The target is replication initiator protein A from Staphylococcus.

Target sequence: MFDDILIPKELMFDDQYRYLSDSAKVLYSLILTQFMEGLYSNHKMSKCDDNGKVYVNVNKQKLFDFLNLDLFLFNKKLKELVHNDLLIIDGQEGNILKTRIFLLGK

Starting antibody Fv, with heavy (HC) and light (LC) chains each numbered sequentially: VH: QVQLQQSGAELVRPGTSVKMSCKAAGYDFRNKWMGWIKQRPGHGLEWIGDILPSVGWTNYNEKFKVKATLTADTSSVTAYMQLSSLTSEDSAIYYCTRVGRGNFEYWGQGTLVTVSA VL: DIVMTQSPSSLAMSVGQKVTLSCKSSQSLYDDDSRANHVAWYQQKPGQSPKMLVYFASVRDSGVPDRFIGSGSGTDFTLTISSVQAEDLADYFCQQSYDELYTFGAGTKLELK

Structure prediction before any mutation:
């Protein structure tokens, strides 16, 4: 388990993220930390799809509750991350409450 | 290369509903927010709401939350908007648009809705 | 709601003249979190759908001619066309994305004399 939140240097210094909000960078880094904790613990938070792409199994409400974020702030920052190709958000067939978040650029 | 092709004009009666479509091509439809914009002649532009097709997550302008219903079908690569309980105030051109960083990057050609008694 | 007020409502110009279009917001659109002013400008030619020209107040979209210059901060924003061309006959709209309720100005109609 990590005691720290991991913020990728790319988000801070790459010009393509110049206007990515600080809150979106923090949100991404919180999701990344959950992803990394899943890799190093017996909690099955991170998983692989059939193509070897790693994802975190999450629904919107659980992620909101876990991160203790305001819902409107959360929605707006997710839009930023998706638009900047940092996340893919996908739903599992037959369960609209079960959402996968794929970290891109990893 | 991004293309948004909207369904044809609609002439409808007050009190009815209409459902229009926006077929996307040239980008990852599943993982980009699709927005909808209303334009009345001489009244400018109004954002109605948007949808993320992969999961069906929506955001609505509260003014339109009862009026409009946004859906998406990833298998046909098509977004839909249904307008209910039509009045003359709903006569407008409606655009689908790919939402970027709070801006509207690519626009469909528009669907004209005319509500006539 | 954040109100976006555009002026003038219409403007007639000759080819080659400099045009400055104004957009004023009812509150500051500068966001410390993103370090940007959340304003976009759109061009709508007669019979066509809108096309984005500028975002984040001053960043020109790909393929937009250099004569289109967005500027301003806080509550006051401008779109300048440094040398108007015949094809610039259009309506121009500003739009804010500072909050979650996106709003547009009423537009400025650019006519050629």
């Amino acid at each position: 388990m990590f005691d720290d939140i991991l913020i990728p240097k790319e988000l801070m210094f790459d010009d393509q993220y110049r206007y990515l909000s600080d809150s979106a960078k923090v949100l991404y880094s919180l999701i990344l930390t959950q992803f990394m904790e899943g890799l190093y613990s017996n909690h099955k938070m991170s998983k692989c799809d059939d193509n070897g792409k790693v994802y975190v199994n999450v629904n919107k409400q659980k992620l909101f509750d876990f991160l203790n974020l305001d819902l409107f702030l959360f929605n707006k920052k997710l839009k930023e991350l998706v638009h900047n190709d940092l996340l893919i958000i996908d739903g599992q067939e037959g369960n609209i409450l079960k959402t996968r978040i794929f970290l891109l650029g990893k | 290369q991004v293309q948004l092709q909207q369904s044809g004009a609609e002439l409808v009666r007050p009190g009815t509903s209409v459902k229009m479509s926006c077929k996307a091509a040239g980008y990852d439809f599943r993982n980009k927010w699709m927005g909808w914009i209303k334009q009345r002649p001489g009244h400018g532009l109004e954002w109605i709401g948007d949808i993320l097709p992969s999961v069906g997550w929506t955001n609505y302008n509260e003014k339109f939350k009862v009026k409009a219903t946004l859906t998406a079908d990833t298998s046909s690569v098509t977004a839909y908007m249904q307008l209910s309980s039509l009045t003359s105030e709903d006569s407008a051109i409606y655009y689908c648009t790919r939402v970027g960083r709070g801006n509207f990057e690519y626009w469909g050609q528009g669907t004209l809705v005319t509500v006539s008694a | 709601d954040i109100v976006m007020t555009q002026s003038p409502s219409s403007l007639a110009m000759s080819v080659g003249q400099k045009v400055t279009l104004s957009c004023k917001s009812s509150q500051s659109l500068y966001d410390d979190d993103s370090r940007a002013n959340h304003v976009a400008w759109y061009q709508q030619k007669p019979g066509q759908s809108p096309k984005m020209l500028v975002y984040f107040a001053s960043v020109r979209d790909s393929g937009v001619p250099d004569r289109f210059i967005g500027s301003g901060s806080g509550t006051d924003f401008t779109l300048t066309i440094s040398s108007v061309q015949a094809e610039d006959l259009a309506d121009y709209f500003c739009q804010q994305s500072y909050d979650e309720l996106y709003t547009f100005g009423a537009g400025t109609k650019l006519e050629l004399k």

All structures and rankings here come from computation, not measurement.

The first mutant combines HC G100Y with LC D33Y+D99E. HC Gly100 grazes target His83, and LC Asp99 grazes target Lys76. LC Asp33 does much more, hydrogen bonding to target Asp22 and Ser23 and forming a salt bridge with Lys77. The result is a large predicted loss. No reliable pose emerges, so the cause is uncertain, although tyrosine cannot supply the aspartate's charge.

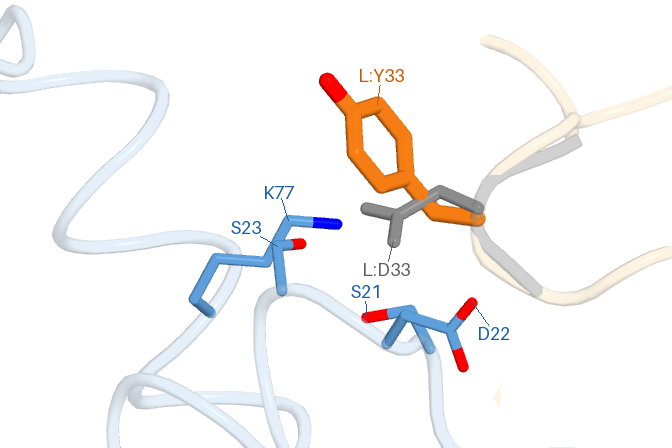
LC D33Y beside target Ser21, Asp22, Ser23 and Lys77, with the old side chain gray, the new orange and the target blue. In every panel, a dashed line is a polar contact in that particular model; the text follows the consensus of the predictions, so the two can differ.

HC K32H+R101P replaces a lysine paired with target Asp85 and an arginine that lies against target His83 and hydrogen bonds to it. The rank hardly moves. HC His32 finds no lasting partner, while HC Pro101 still touches His83, suggesting that both polar links are dispensable.

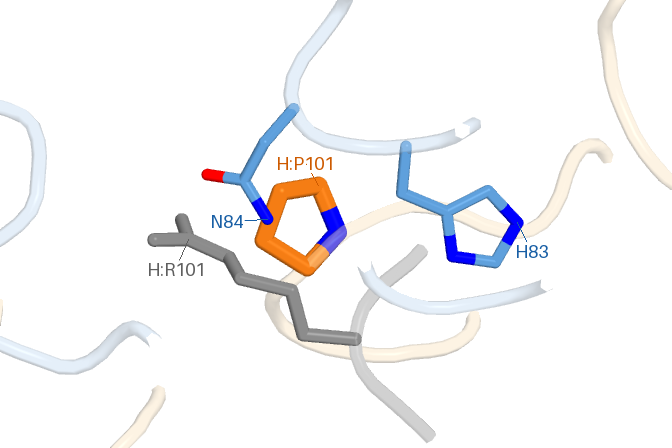
HC R101P with target His83 and Asn84.

HC K32A alone removes the lysine that pairs with target Asp85. This mutant is level with the parent sequence. Alanine makes no steady contact, so the salt bridge probably contributes little, as is common where water competes for the charges.

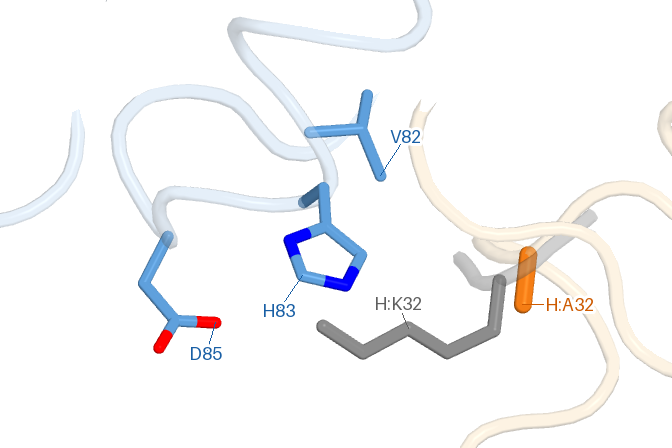
HC K32A near target Val82, His83 and Asp85.

HC L52F+G100V with LC S34D alters residues touching target Ile89, His83 (faintly) and Ser21, respectively. It ranks far lower. The complex cannot be modelled with confidence, leaving crowding by the larger side chains and the added charge as untested explanations.

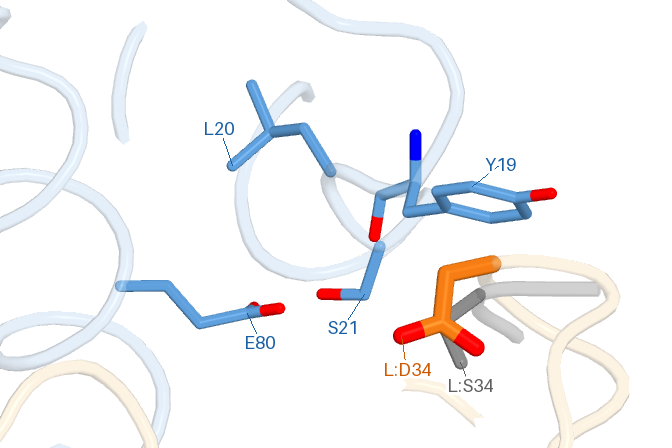
LC S34D, overlaid on the parent's pose, with target Tyr19, Leu20, Ser21 and Glu80.

HC G100P with LC D33N+S34D changes the glycine beside target His83, the aspartate bonded to target Ser23 and Lys77, and the serine against target Ser21. Binding is predicted to be much worse. LC Asn33 keeps the bonds to the target backbone but loses those to the Ser23 and Lys77 side chains. That is a plausible cost, though either accompanying mutation may share the blame.

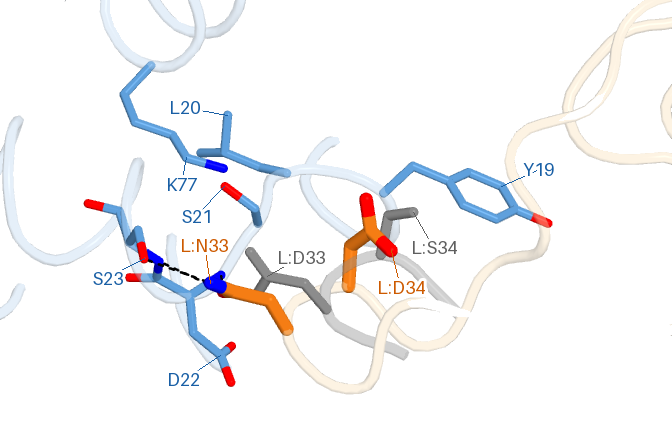
LC D33N+S34D with target Tyr19 through Ser23 and Lys77.

HC E105K reverses the charge of a glutamate hydrogen bonded to target His83. The score is essentially unchanged. The lysine has no stable contact, implying that the original bond matters little.

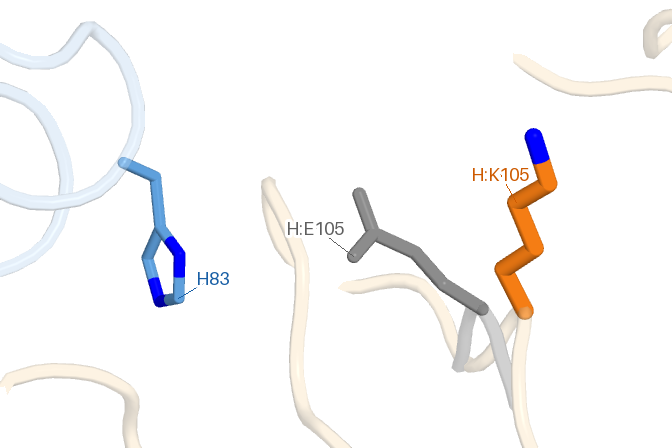
HC E105K and target His83.

HC R101L with LC F56W replaces the arginine on target His83 and the ring on target Tyr19. The pair is inferior by the score. HC Leu101 rests against target Glu80 and His83 without the hydrogen bond, and LC Trp56 still meets Tyr19. Proline gave up the same bond without evident cost, so the bulkier ring or a nonpolar leucine beside an acid seems a likelier cause.

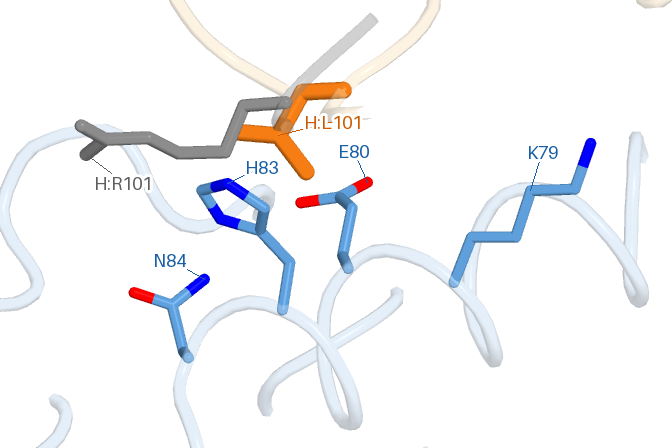
HC R101L among target Lys79, Glu80, His83 and Asn84.

HC V99I enlarges a valine that only brushes target His83. Neither gain nor loss is predicted. The isoleucine hydrogen bonds to His83 through its backbone, but the extra hydrocarbon apparently offers little.

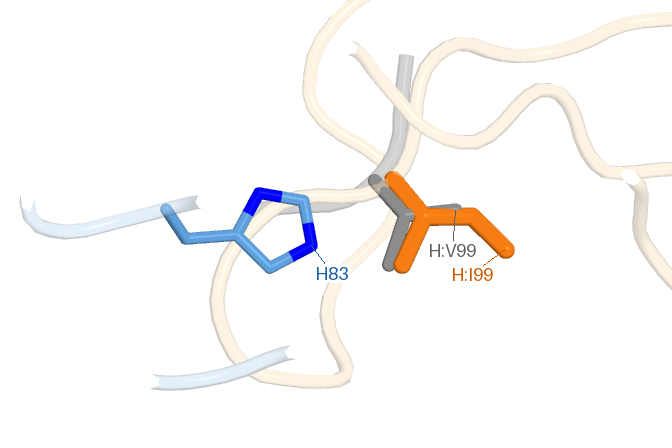
HC V99I next to target His83.

HC V55N with LC F56V exchanges a valine lying on target Ile89 and Asp90 and the phenylalanine on target Tyr19. It ranks alongside the parent sequence. HC Asn55 shifts to target Gly91, while LC Val56 and Val59 share Tyr19, which may therefore not need an aromatic partner.

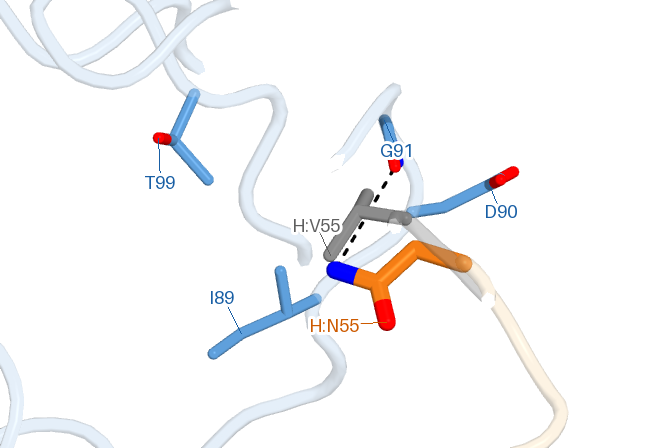
HC V55N with target Ile89, Asp90, Gly91 and Thr99.

HC W33F+R101P shrinks the ring against target Lys79 and replaces the arginine on target His83. This mutant ranks higher and becomes the parent sequence. HC Phe33 touches target Lys79, Val82 and His83, and HC Pro101 touches His83 and Asn84. HC Trp57 trades target Lys60 and Thr99 for Asn75 and Lys79. The smaller residues may let the loops settle against this helix, though neither mutation is tested alone.

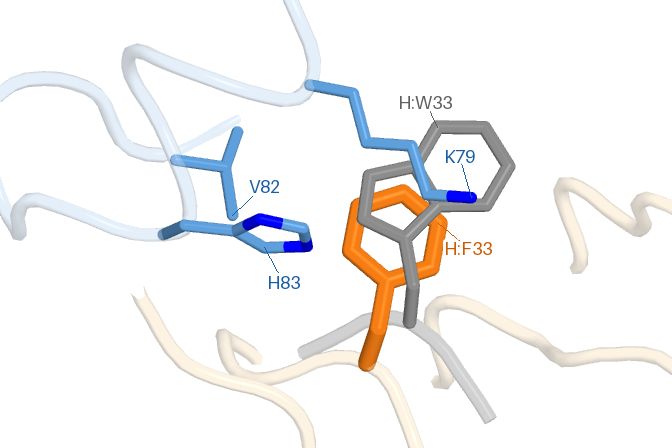
HC W33F facing target Lys79, Val82 and His83.

HC L52R+S54R replaces a leucine resting on target Ile89 and a serine bonded to that residue's backbone. A large predicted loss follows. HC Arg52 bonds to the Ile89 backbone and HC Arg54 pairs with target Asp90, but HC Arg30 loses its own bridge to Asp90, and HC Val55 leaves Ile89. Two long cations probably disrupt a close fit along this strand.

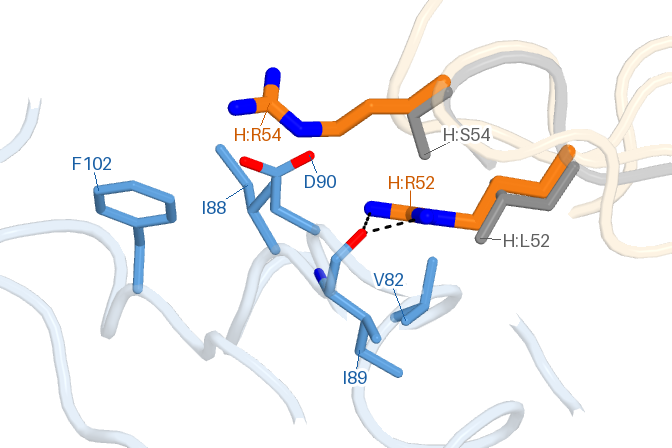
HC L52R+S54R with target Val82, Ile88, Ile89, Asp90 and Phe102.

Next comes HC N31D+V99E with LC D99T. HC Asn31 contacts target Ile88, HC Val99 now contacts target His83, and LC Asp99 has no regular partner. The mutant is predicted to bind better, and all three mutations carry forward. HC Glu99 forms a salt bridge with target Lys79 and a hydrogen bond with His83, HC Asp31 stays on Ile88, and LC Thr99 makes no steady contact. An acid plausibly suits the lysine and histidine better than valine or isoleucine does, but its share of the gain is not isolated.

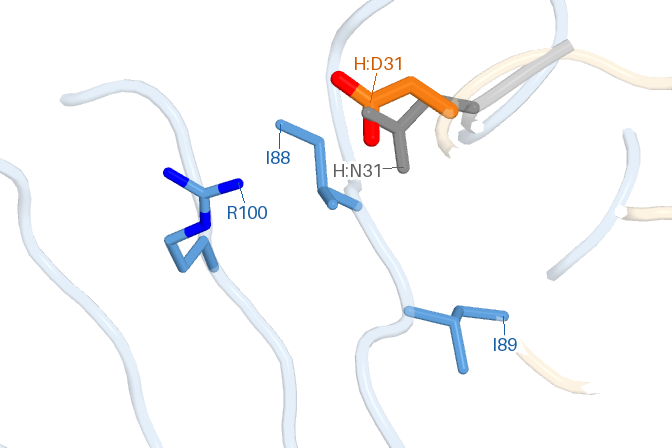
HC N31D near target Ile88, Ile89 and Arg100.

HC F33E with LC A36V changes the ring on target Lys79 and Val82 and the alanine on target Tyr19. It ranks lower. HC Glu33 bonds to target Lys79 and His83 but abandons Val82, while LC Val36 retains Tyr19. Since Lys79 already has acidic partners, nonpolar cover may be worth more here than another charge.

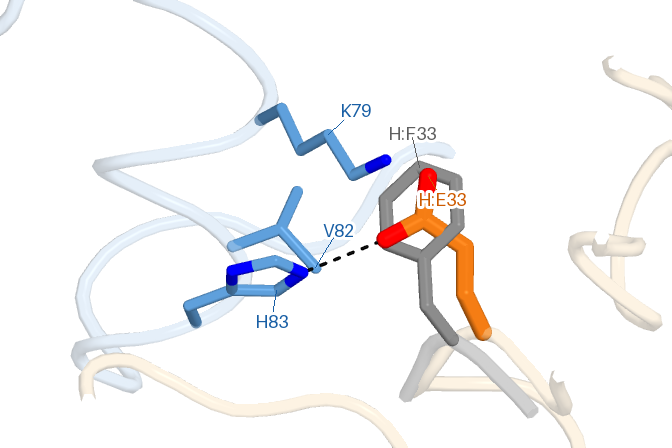
HC F33E with target Lys79, Val82 and His83.

HC D31S removes an aspartate that touches target Ile88 and sits near the like charge of target Asp90. Predicted binding worsens. Serine keeps the Ile88 contact and should ease repulsion, so these contacts do not explain the loss. Attraction between the aspartate and nearby target Arg100 is one possibility.

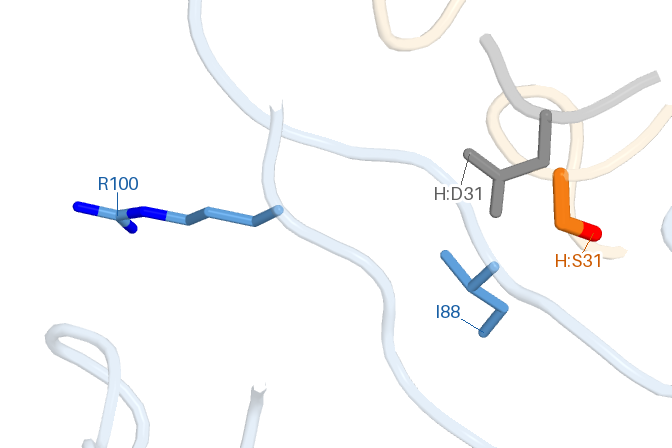
HC D31S beside target Ile88 and Arg100.

LC D33T+S34D+A36V alters the aspartate linked to target Asp22, Ser23 and Lys77, along with neighbors on target Ser21 and Tyr19. It is far inferior by the score. LC Thr33 retains only a backbone hydrogen bond to Asp22, and LC Asp34 approaches the negative target Glu80. Lost polar bonds and new repulsion probably both contribute.

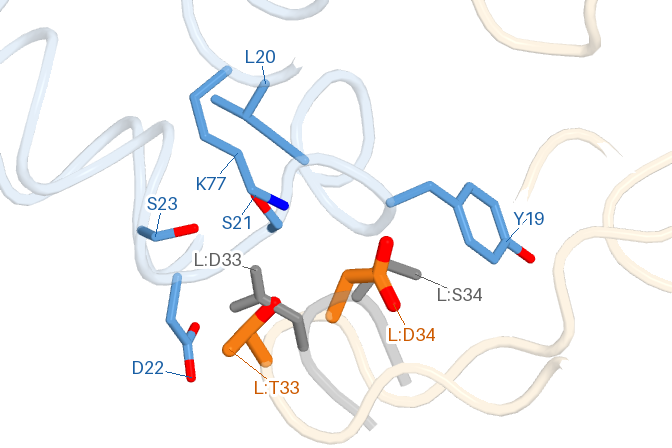
LC D33T+S34D with target Tyr19 through Ser23 and Lys77.

HC V55T swaps a methyl for a hydroxyl on a valine now touching target Ile89 and Gly91. It brings a predicted gain and is kept. The threonine lies against target Ile89 and Asp90. Unlike asparagine, it preserves valine's branched shape while adding polarity, which may suit this mixed surface, although no new hydrogen bond from it is seen.

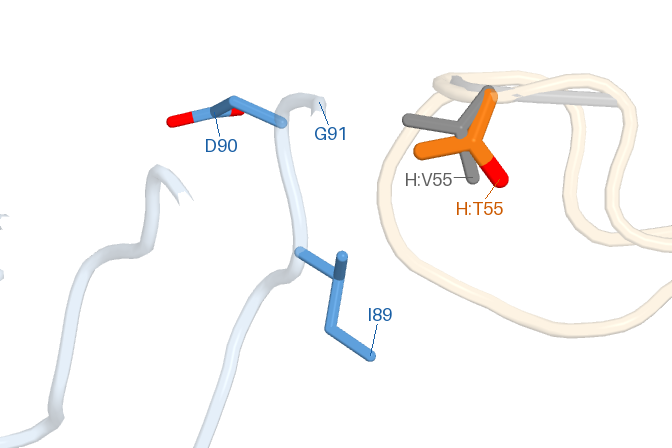
HC V55T against target Ile89, Asp90 and Gly91.

The best design carries HC N31D+W33F+V55T+V99E+R101P and LC D99T. It ranks far above the start, with a confidently predicted interface.

Final sequence: VH: QVQLQQSGAELVRPGTSVKMSCKAAGYDFRDKFMGWIKQRPGHGLEWIGDILPSTGWTNYNEKFKVKATLTADTSSVTAYMQLSSLTSEDSAIYYCTREGPGNFEYWGQGTLVTVSA VL: DIVMTQSPSSLAMSVGQKVTLSCKSSQSLYDDDSRANHVAWYQQKPGQSPKMLVYFASVRDSGVPDRFIGSGSGTDFTLTISSVQAEDLADYFCQQSYTELYTFGAGTKLELK

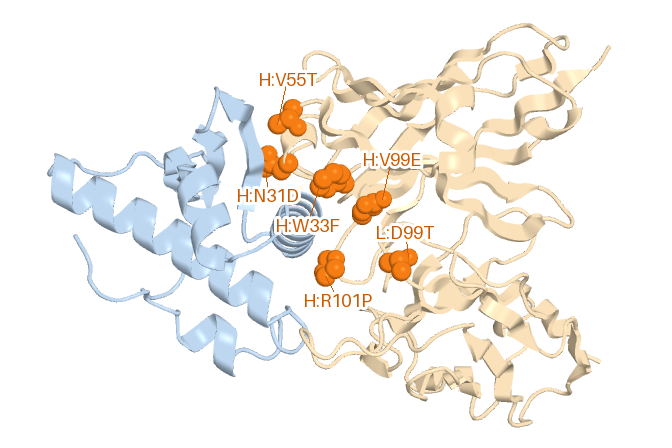
The final complex, with the target pale blue, the binder pale orange and the mutated side chains as orange spheres.

The predictions favor a binder that covers three patches. On the target helix bearing Lys79, Val82 and His83, they favor acids at HC 50 and 99 to pair with Lys79, together with compact nonpolar packing from HC Phe33 and Pro101 and the ring of HC Trp57.

Along the target strand from Ile88 to Gly91, they favor HC Leu52 for packing, small hydroxyl side chains at HC 54 and 55, and HC Arg30 opposite Asp90. Aspartate is preferred to serine at HC 31, and in the final model it forms a salt bridge with target Arg100.

Around target Tyr19 to Ser23, they favor keeping LC Asp33, which also reaches target Lys77, with neutral LC Ser34 beside it and nonpolar residues on Tyr19.

The charges at HC 32 and 105 appear optional. The predictions argue against paired arginines at HC 52 and 54 and, less clearly, an acid at HC 33. Every mutant that replaces HC Gly100 or LC Asp33, or puts aspartate at LC 34, ranks far lower, so these changes are best avoided, although each is seen only in combination.